# A two-helix minibinder against a Nocardioides DUF2695 protein

A histidine stands on one of the target's helices, offering a ring to lean on and nitrogens for hydrogen bonding. It belongs to a DUF2695 domain-containing protein from Nocardioides, possibly represented here by just one domain.

Here is the target: MSETSVALEAERYLQAVVEAEPQEGECLVCFVTRMVEEHGCDTTYLWARRFRDLRSPTATGLEKRYWERLITCDCLIGHAHRLVQELMVRDVHTDELEPPLHQPSCAGVRRTSTQACANWERVRRA

And here is our 64-residue starting minibinder: NNEYYKKYMEAIQLIMIGKELIKFLKKIIKAYKAGGDKKKIAKRLKFLIKGIEKFIELIEEFLQ

This is the structural model for those sequences.
Amino acid sequence: MSETSVALEAERYLQAVVEAEPQEGECLVCFVTRMVEEHGCDTTYLWARRFRDLRSPTATGLEKRYWERLITCDCLIGHAHRLVQELMVRDVHTDELEPPLHQPSCAGVRRTSTQACANWERVRRA
Amino acid sequence: NNEYYKKYMEAIQLIMIGKELIKFLKKIIKAYKAGGDKKKIAKRLKFLIKGIEKFIELIEEFLQ
């Protein structure tokens, strides 16, 4: 009984560690959004840096490019994008398109890409 | 001019950060009321506190 409980806890820990890294083919925006949803944002680029370090280590200008757009942390990376209209759901009461309850699976990107997958479009700036 | 526009956009970004911090706090409270894992809740709260401290630094810098 105690061995079964220990094995279950170890399995849950291992799953949590695997989920805290970018999944195969997962884009930067999907990863950062998923991490912010699960863990929050510490108002730095913590999750974006983790993505960069693991998937595209030569993209050393990533944070600078975001900073120059006034996207200064992980949660703002998420807000700089929105799901394409095809992935939105229609609210039957308001007849307005809204994001789905759960984030769609990533559409996939090349391993070293720092671009958003096809699920996302940039939010237009004024 | 360009300087005023940048200051306005910085204010908007700070508001968005603040809203995200509040949203995550509400998630932590919801998990606590639902009887969630107290160690996980404490870890998330500690992470949120770091984010709030950094946010306050950003606000102070903005107000200079």

Every structure and binding effect we discuss is computed, and none is measured. Each step makes replacements in the template, the best design so far, and is compared with it.

## Along the first helix

We begin with K6E + E20Q + K50R + F55K, whose predicted interaction loses a great deal of strength against the template. The variant has no reliable pose. In the template, binder Glu20 hydrogen-bonds to target His79 and binder Lys50 pairs with target Asp42, while the other two positions only graze the target. We cannot single out a cause.

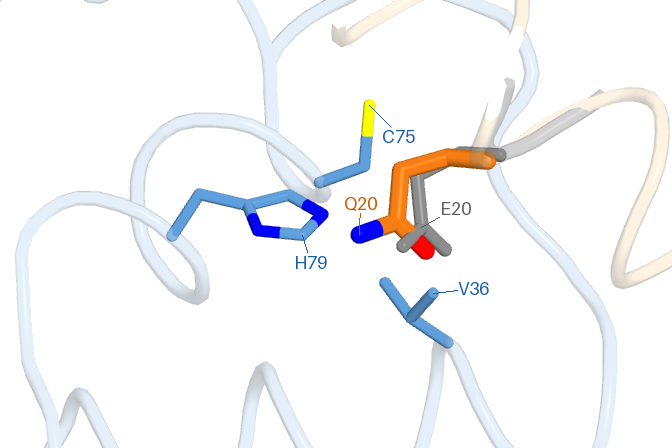
E20Q overlaid on the template's pose near target Val36, Cys75 and His79, with the old side chain gray, the new one orange and target residues blue. Throughout, dashed lines are the polar contacts of just the one model drawn; a bond that most other predictions lack is treated as absent in the text.

Swapping in K27W is predicted to leave a much weaker binder, again without a dependable pose. Binder Lys27 makes a salt bridge and a backbone hydrogen bond to target Glu37. Tryptophan is bulky and uncharged, probably a poor partner for that acid.

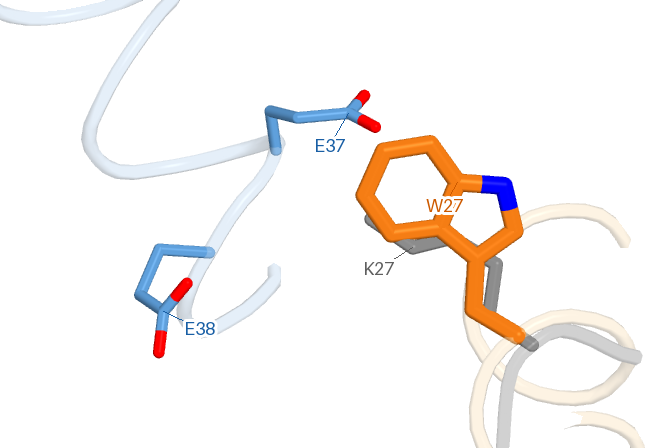
K27W overlaid on the template's pose beside target Glu37 and Glu38.

Next we evaluate Q13N, which helps predicted binding greatly and becomes the template. Binder Asn13 keeps glutamine's packing on target Leu76 and adds a hydrogen bond to the backbone of Leu70. Being one carbon shorter seems to put the amide in the right place. Elsewhere, binder Met9 gains contact with target Arg125, and binder Glu10 leaves target Leu70.

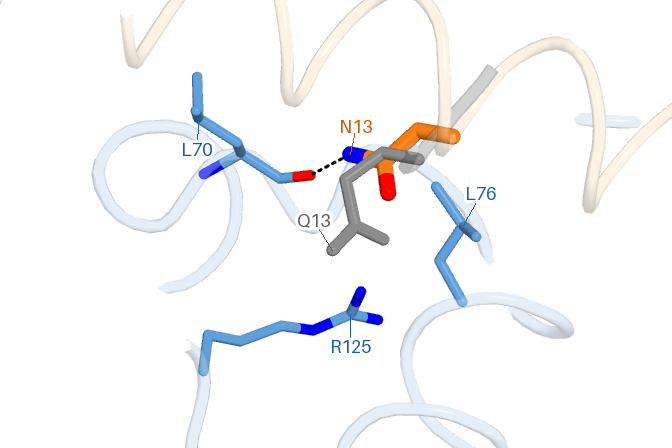
Q13N with target Leu70, Leu76 and Arg125.

With K6R, the binder is expected to bind about as tightly, so we keep lysine. Binder Lys6 rests on target Leu70, whereas arginine finds no lasting contact, suggesting that this packing contributes little.

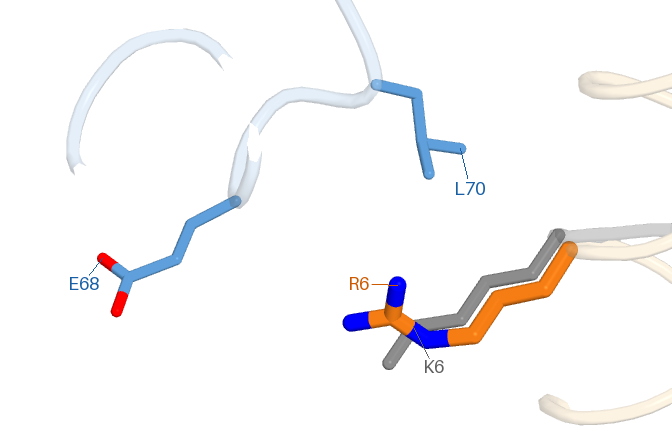
K6R near target Glu68 and Leu70.

## Around target His79 and the Glu38 edge

The binder with M16I is predicted to outbind the template, and takes its place. Both side chains lie against target Leu76 and His79, so the contacts don't explain the gain. Perhaps the less flexible isoleucine gives up less freedom on binding.

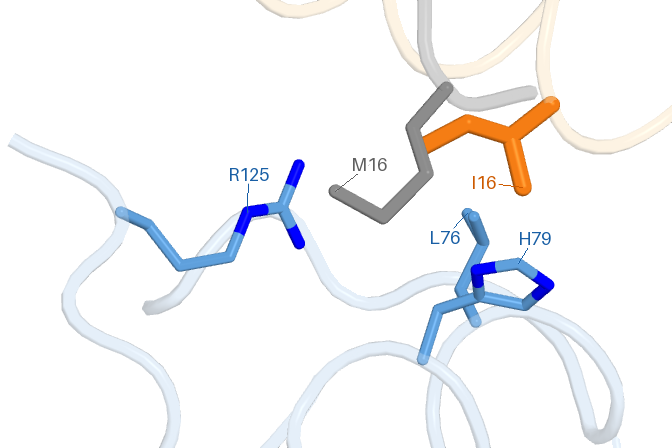
M16I with target Leu76, His79 and Arg125.

For this binder, E20S severely hinders predicted binding. Serine still touches target Cys75, but loses glutamate's packing and hydrogen bond with His79. It is probably too short to reach the ring.

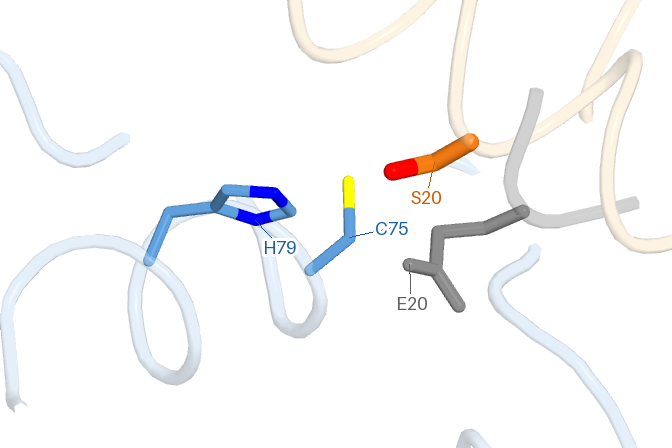
E20S beside target Cys75 and His79.

The F24Q variant's modelled interaction loses strength against the template. Binder Phe24 covers target Glu38, His39 and Gly40. Glutamine keeps only Gly40 and adds a hydrogen bond to the Val36 backbone. Binder Lys23 gains a salt bridge to target Glu37, but binder Lys40 and Arg44 lose their bonds to target Glu38. The new polar contacts apparently cannot repay those losses.

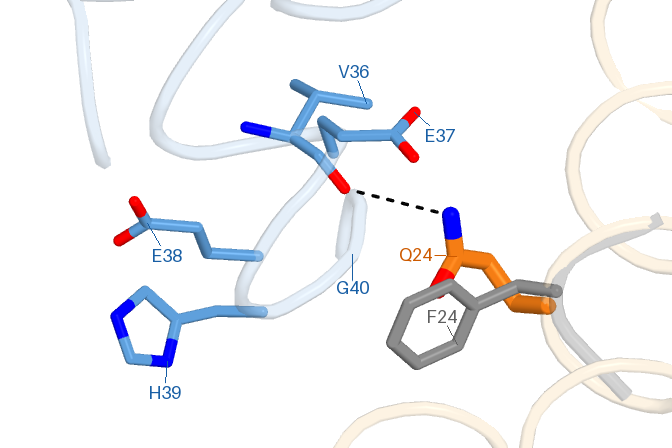
F24Q with target Val36 through Gly40.

## The target's tail and the central contacts

Swapping in Y5F should leave an about equally good binder, by prediction, and tyrosine stays. Removing the hydroxyl trades a hydrogen bond to the backbone of target Arg125 for packing on Ala126, seemingly an even exchange.

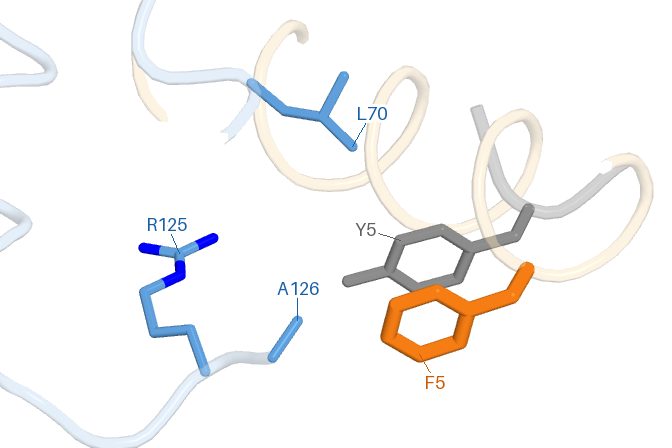
Y5F near target Leu70, Arg125 and Ala126.

We then evaluate R44I, which hurts computed binding badly and leaves the pose uncertain. Binder Arg44, on the second helix, holds target Glu38 by a salt bridge and a backbone hydrogen bond. Isoleucine's side chain can make neither, which plausibly explains the drop.

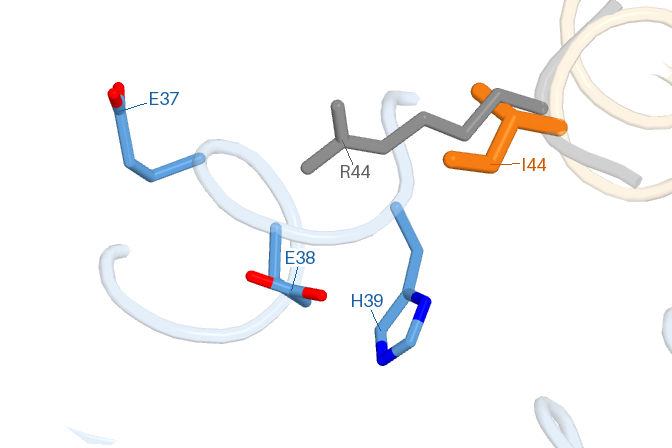
R44I overlaid on the template's pose near target Glu37, Glu38 and His39.

With I16F, the binder is expected to bind less tightly. The ring adds target Cys75 to its contacts with Leu76 and His79, and binder Lys54 gains target Thr44. But binder Glu20 loses its hold on target His79, so the larger side chain may be crowding out a useful neighbor.

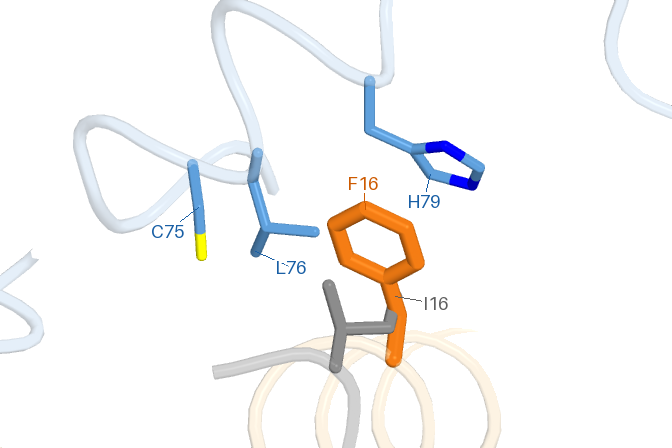
I16F with target Cys75, Leu76 and His79.

The binder with M9K + I17Y + K27N + A42L falls far short of the template in predicted binding, with no trustworthy pose. In the template, binder Met9 touches target Leu70 and Arg125, and binder Ile17 nestles against target Thr43, Cys73 and Leu76. Binder Lys27 pairs with target Glu37, while binder Ala42 has no stable partner. Lost charge or added bulk could matter, but we cannot separate them.

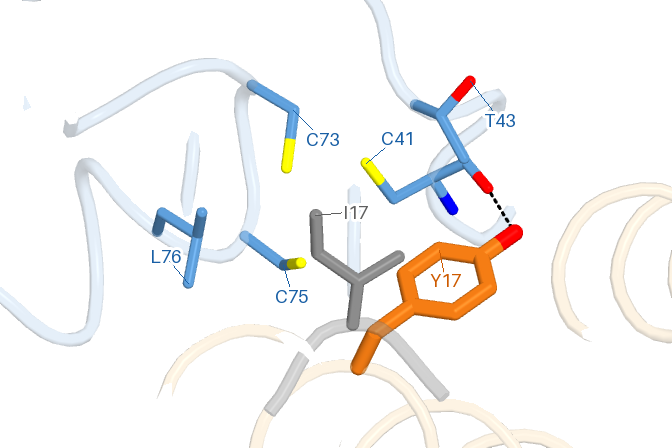
I17Y with target Cys41, Thr43, Cys73, Cys75 and Leu76.

For this binder, F24Y sharply hinders predicted binding. Tyrosine hydrogen-bonds to the backbone of target Glu38 and His39, but no longer packs on Glu38, and binder Lys40 and Arg44 lose their salt bridges to it. As with glutamine, a polar group here seems to disturb the surrounding contacts.

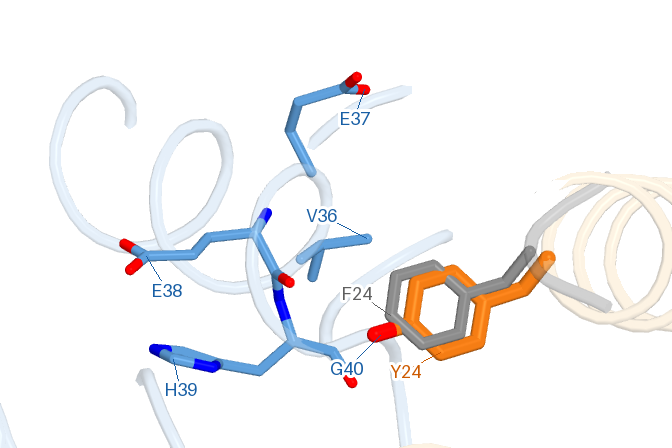
F24Y with target Val36 through Gly40.

## The target's first helix and the rim

The K43A variant's modelled interaction gains strength, giving us a new template. Binder Lys43 has no persistent contact, yet alanine fits against target Ala10, Tyr13 and Leu14. Binder Lys39 and Lys40 now reach target Glu9 and Tyr13 respectively, and binder Lys23 pairs with target Glu37. Removing a long, charged side chain probably lets the helices approach each other.

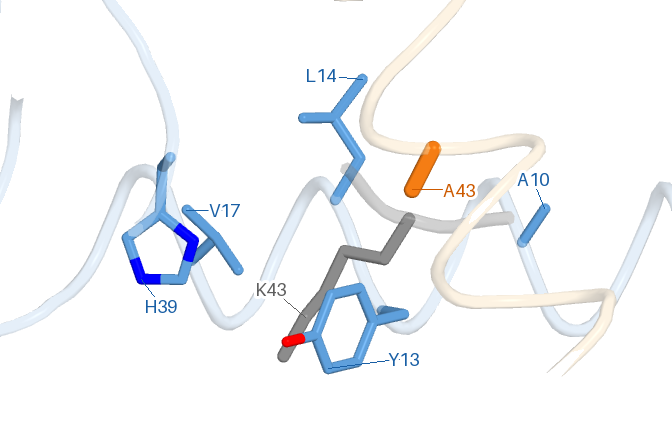
K43A with target Ala10, Tyr13, Leu14, Val17 and His39.

Swapping K6R into this template is predicted to leave a comparable binder, and lysine stays. This time both side chains touch target Leu70. Binder Tyr5 gains a hydrogen bond to the backbone of target Ala126, while binder Ile17 loses target Cys75.

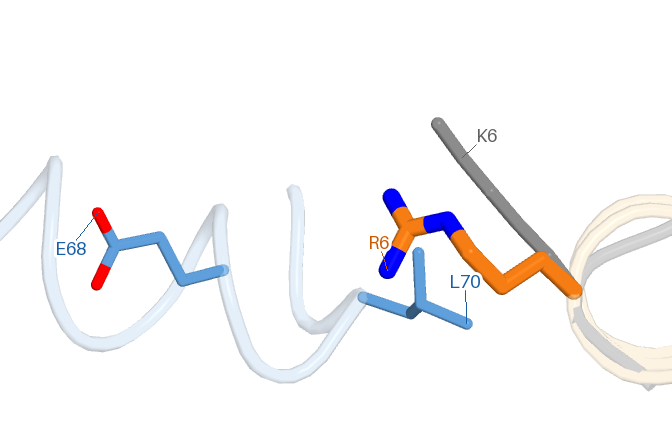
K6R beside target Glu68 and Leu70.

We evaluate F55W, which neither helps nor hurts predicted binding appreciably and is not kept. Either ring only brushes target Thr43, so the extra area seems to go unused. Binder Lys23 loses its salt bridge to target Glu37 at little apparent cost.

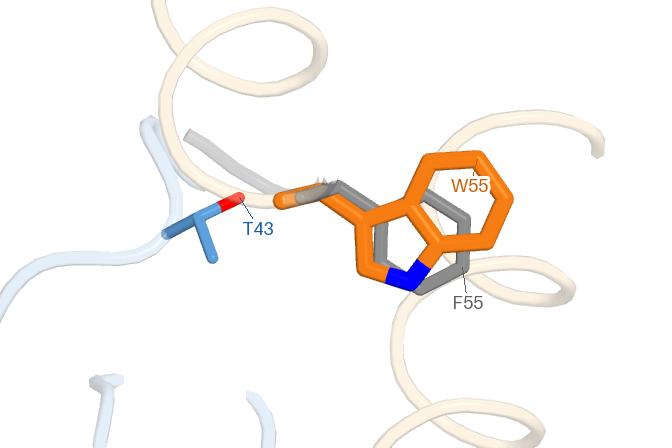
F55W near target Thr43.

With Y5D, the binder is expected to bind about as tightly, and the template stands. Binder Tyr5 only skims target Arg125 and Ala126, and aspartate makes no regular contact, so there is probably little to lose.

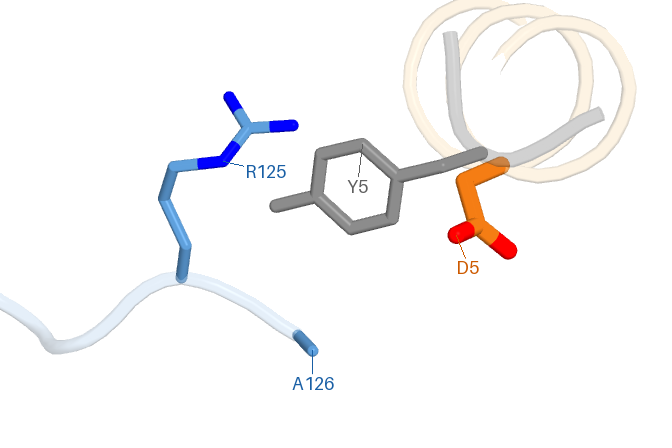
Y5D near target Arg125 and Ala126.

## The loop around target Asp42

The binder with F47Y is predicted to underperform the template by a wide margin. Both rings sit among target Leu14, His39 through Asp42, Leu46 and Trp47, and tyrosine adds a hydrogen bond to that tryptophan. However, binder Ala43 loses target Leu14, and the backbone of binder Gly51 loses its hydrogen bond to target Thr43. Accommodating the hydroxyl may shift the helix.

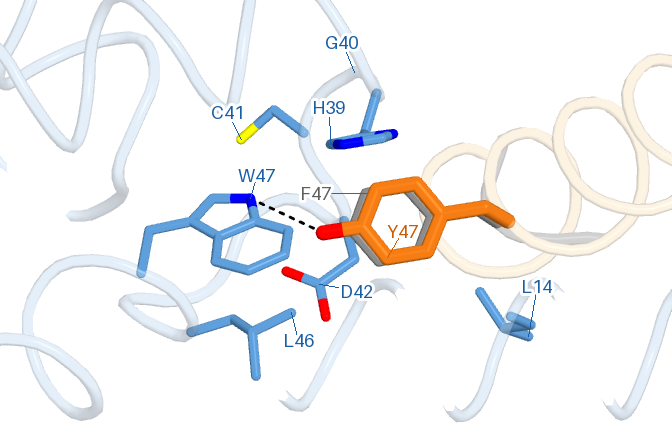
F47Y among target Leu14, His39 through Asp42, Leu46 and Trp47.

For this binder, K23V + F24W + F47W + G51L heavily hinders predicted binding, and no convincing pose emerges. The replacements remove the charge that pairs with target Glu37, enlarge both phenylalanines near target His39, and add a side chain where glycine meets target Thr43. Crowding is plausible, though no replacement is isolated.

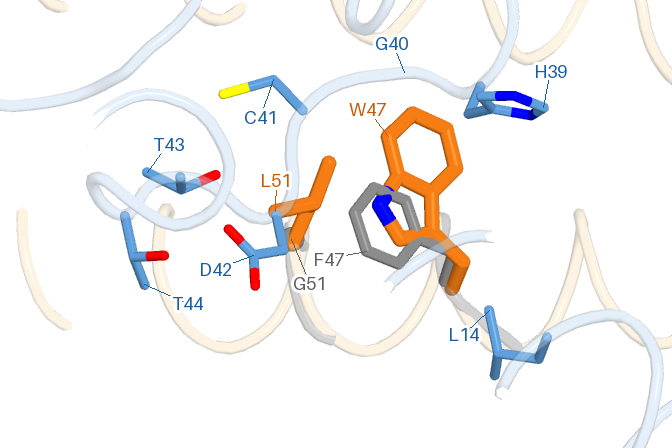
F47W + G51L overlaid on the template's pose, with target Leu14 and His39 through Thr44.

The modelled interaction of Y5E + L21Q + K54N + F55L gains strength, and we carry all four forward. Binder Gln21 hydrogen-bonds to target Thr43, which leucine only grazes. Binder Asn54 keeps lysine's packing on that threonine and adds a hydrogen bond to the backbone of target Asp42. Binder positions 5 and 55 remain marginal. Elsewhere, binder Glu10 takes over target Leu70 from binder Met9, and binder Lys23 and Ala43 lose target Glu37 and Leu14 respectively. The two amides suit this polar loop, but credit belongs to the set.

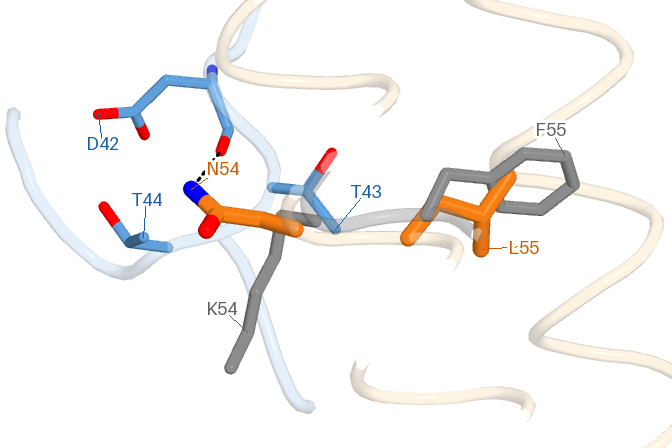
K54N + F55L with target Asp42, Thr43 and Thr44.

## What the target asks of a binder

Our best design carries Y5E + Q13N + M16I + L21Q + K43A + K54N + F55L. It has a confidently modelled interface and far stronger predicted binding than the start.

Its sequence is: NNEYEKKYMEAINLIIIGKEQIKFLKKIIKAYKAGGDKKKIAARLKFLIKGIENLIELIEEFLQ

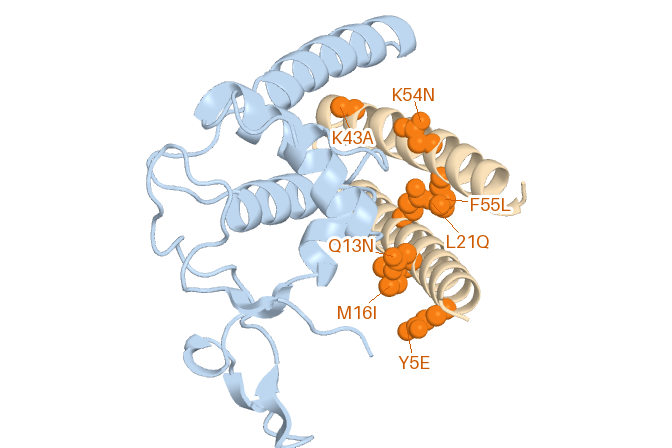
The final complex, with the target pale blue, the binder pale orange and side chains that differ from the start as orange spheres.

On the binder's first helix, the predictions favor a short amide at 13 for the target's Leu70 backbone, and isoleucine at 16 against target Leu76, where binder Ile17 also packs. They favor glutamate at 20 to reach target His79, phenylalanine at 24 over target His39 and Gly40, and lysine at 27 for target Glu37.

On the second helix, they favor a small residue at 43 against the target's first helix, arginine at 44 for target Glu38, and phenylalanine in the pocket at 47. Binder Gly51 and the amides at 21 and 54 bond to the target's Asp42–Thr43 loop, although none is tested alone. Binder positions 5, 6 and 55 look tolerant.

The predictions argue against a hydroxyl on either interface phenylalanine, a ring at 16, serine at 20, and hydrophobic replacements at 27 or 44. A new hydrogen bond appears to pay only when the main contacts around it survive.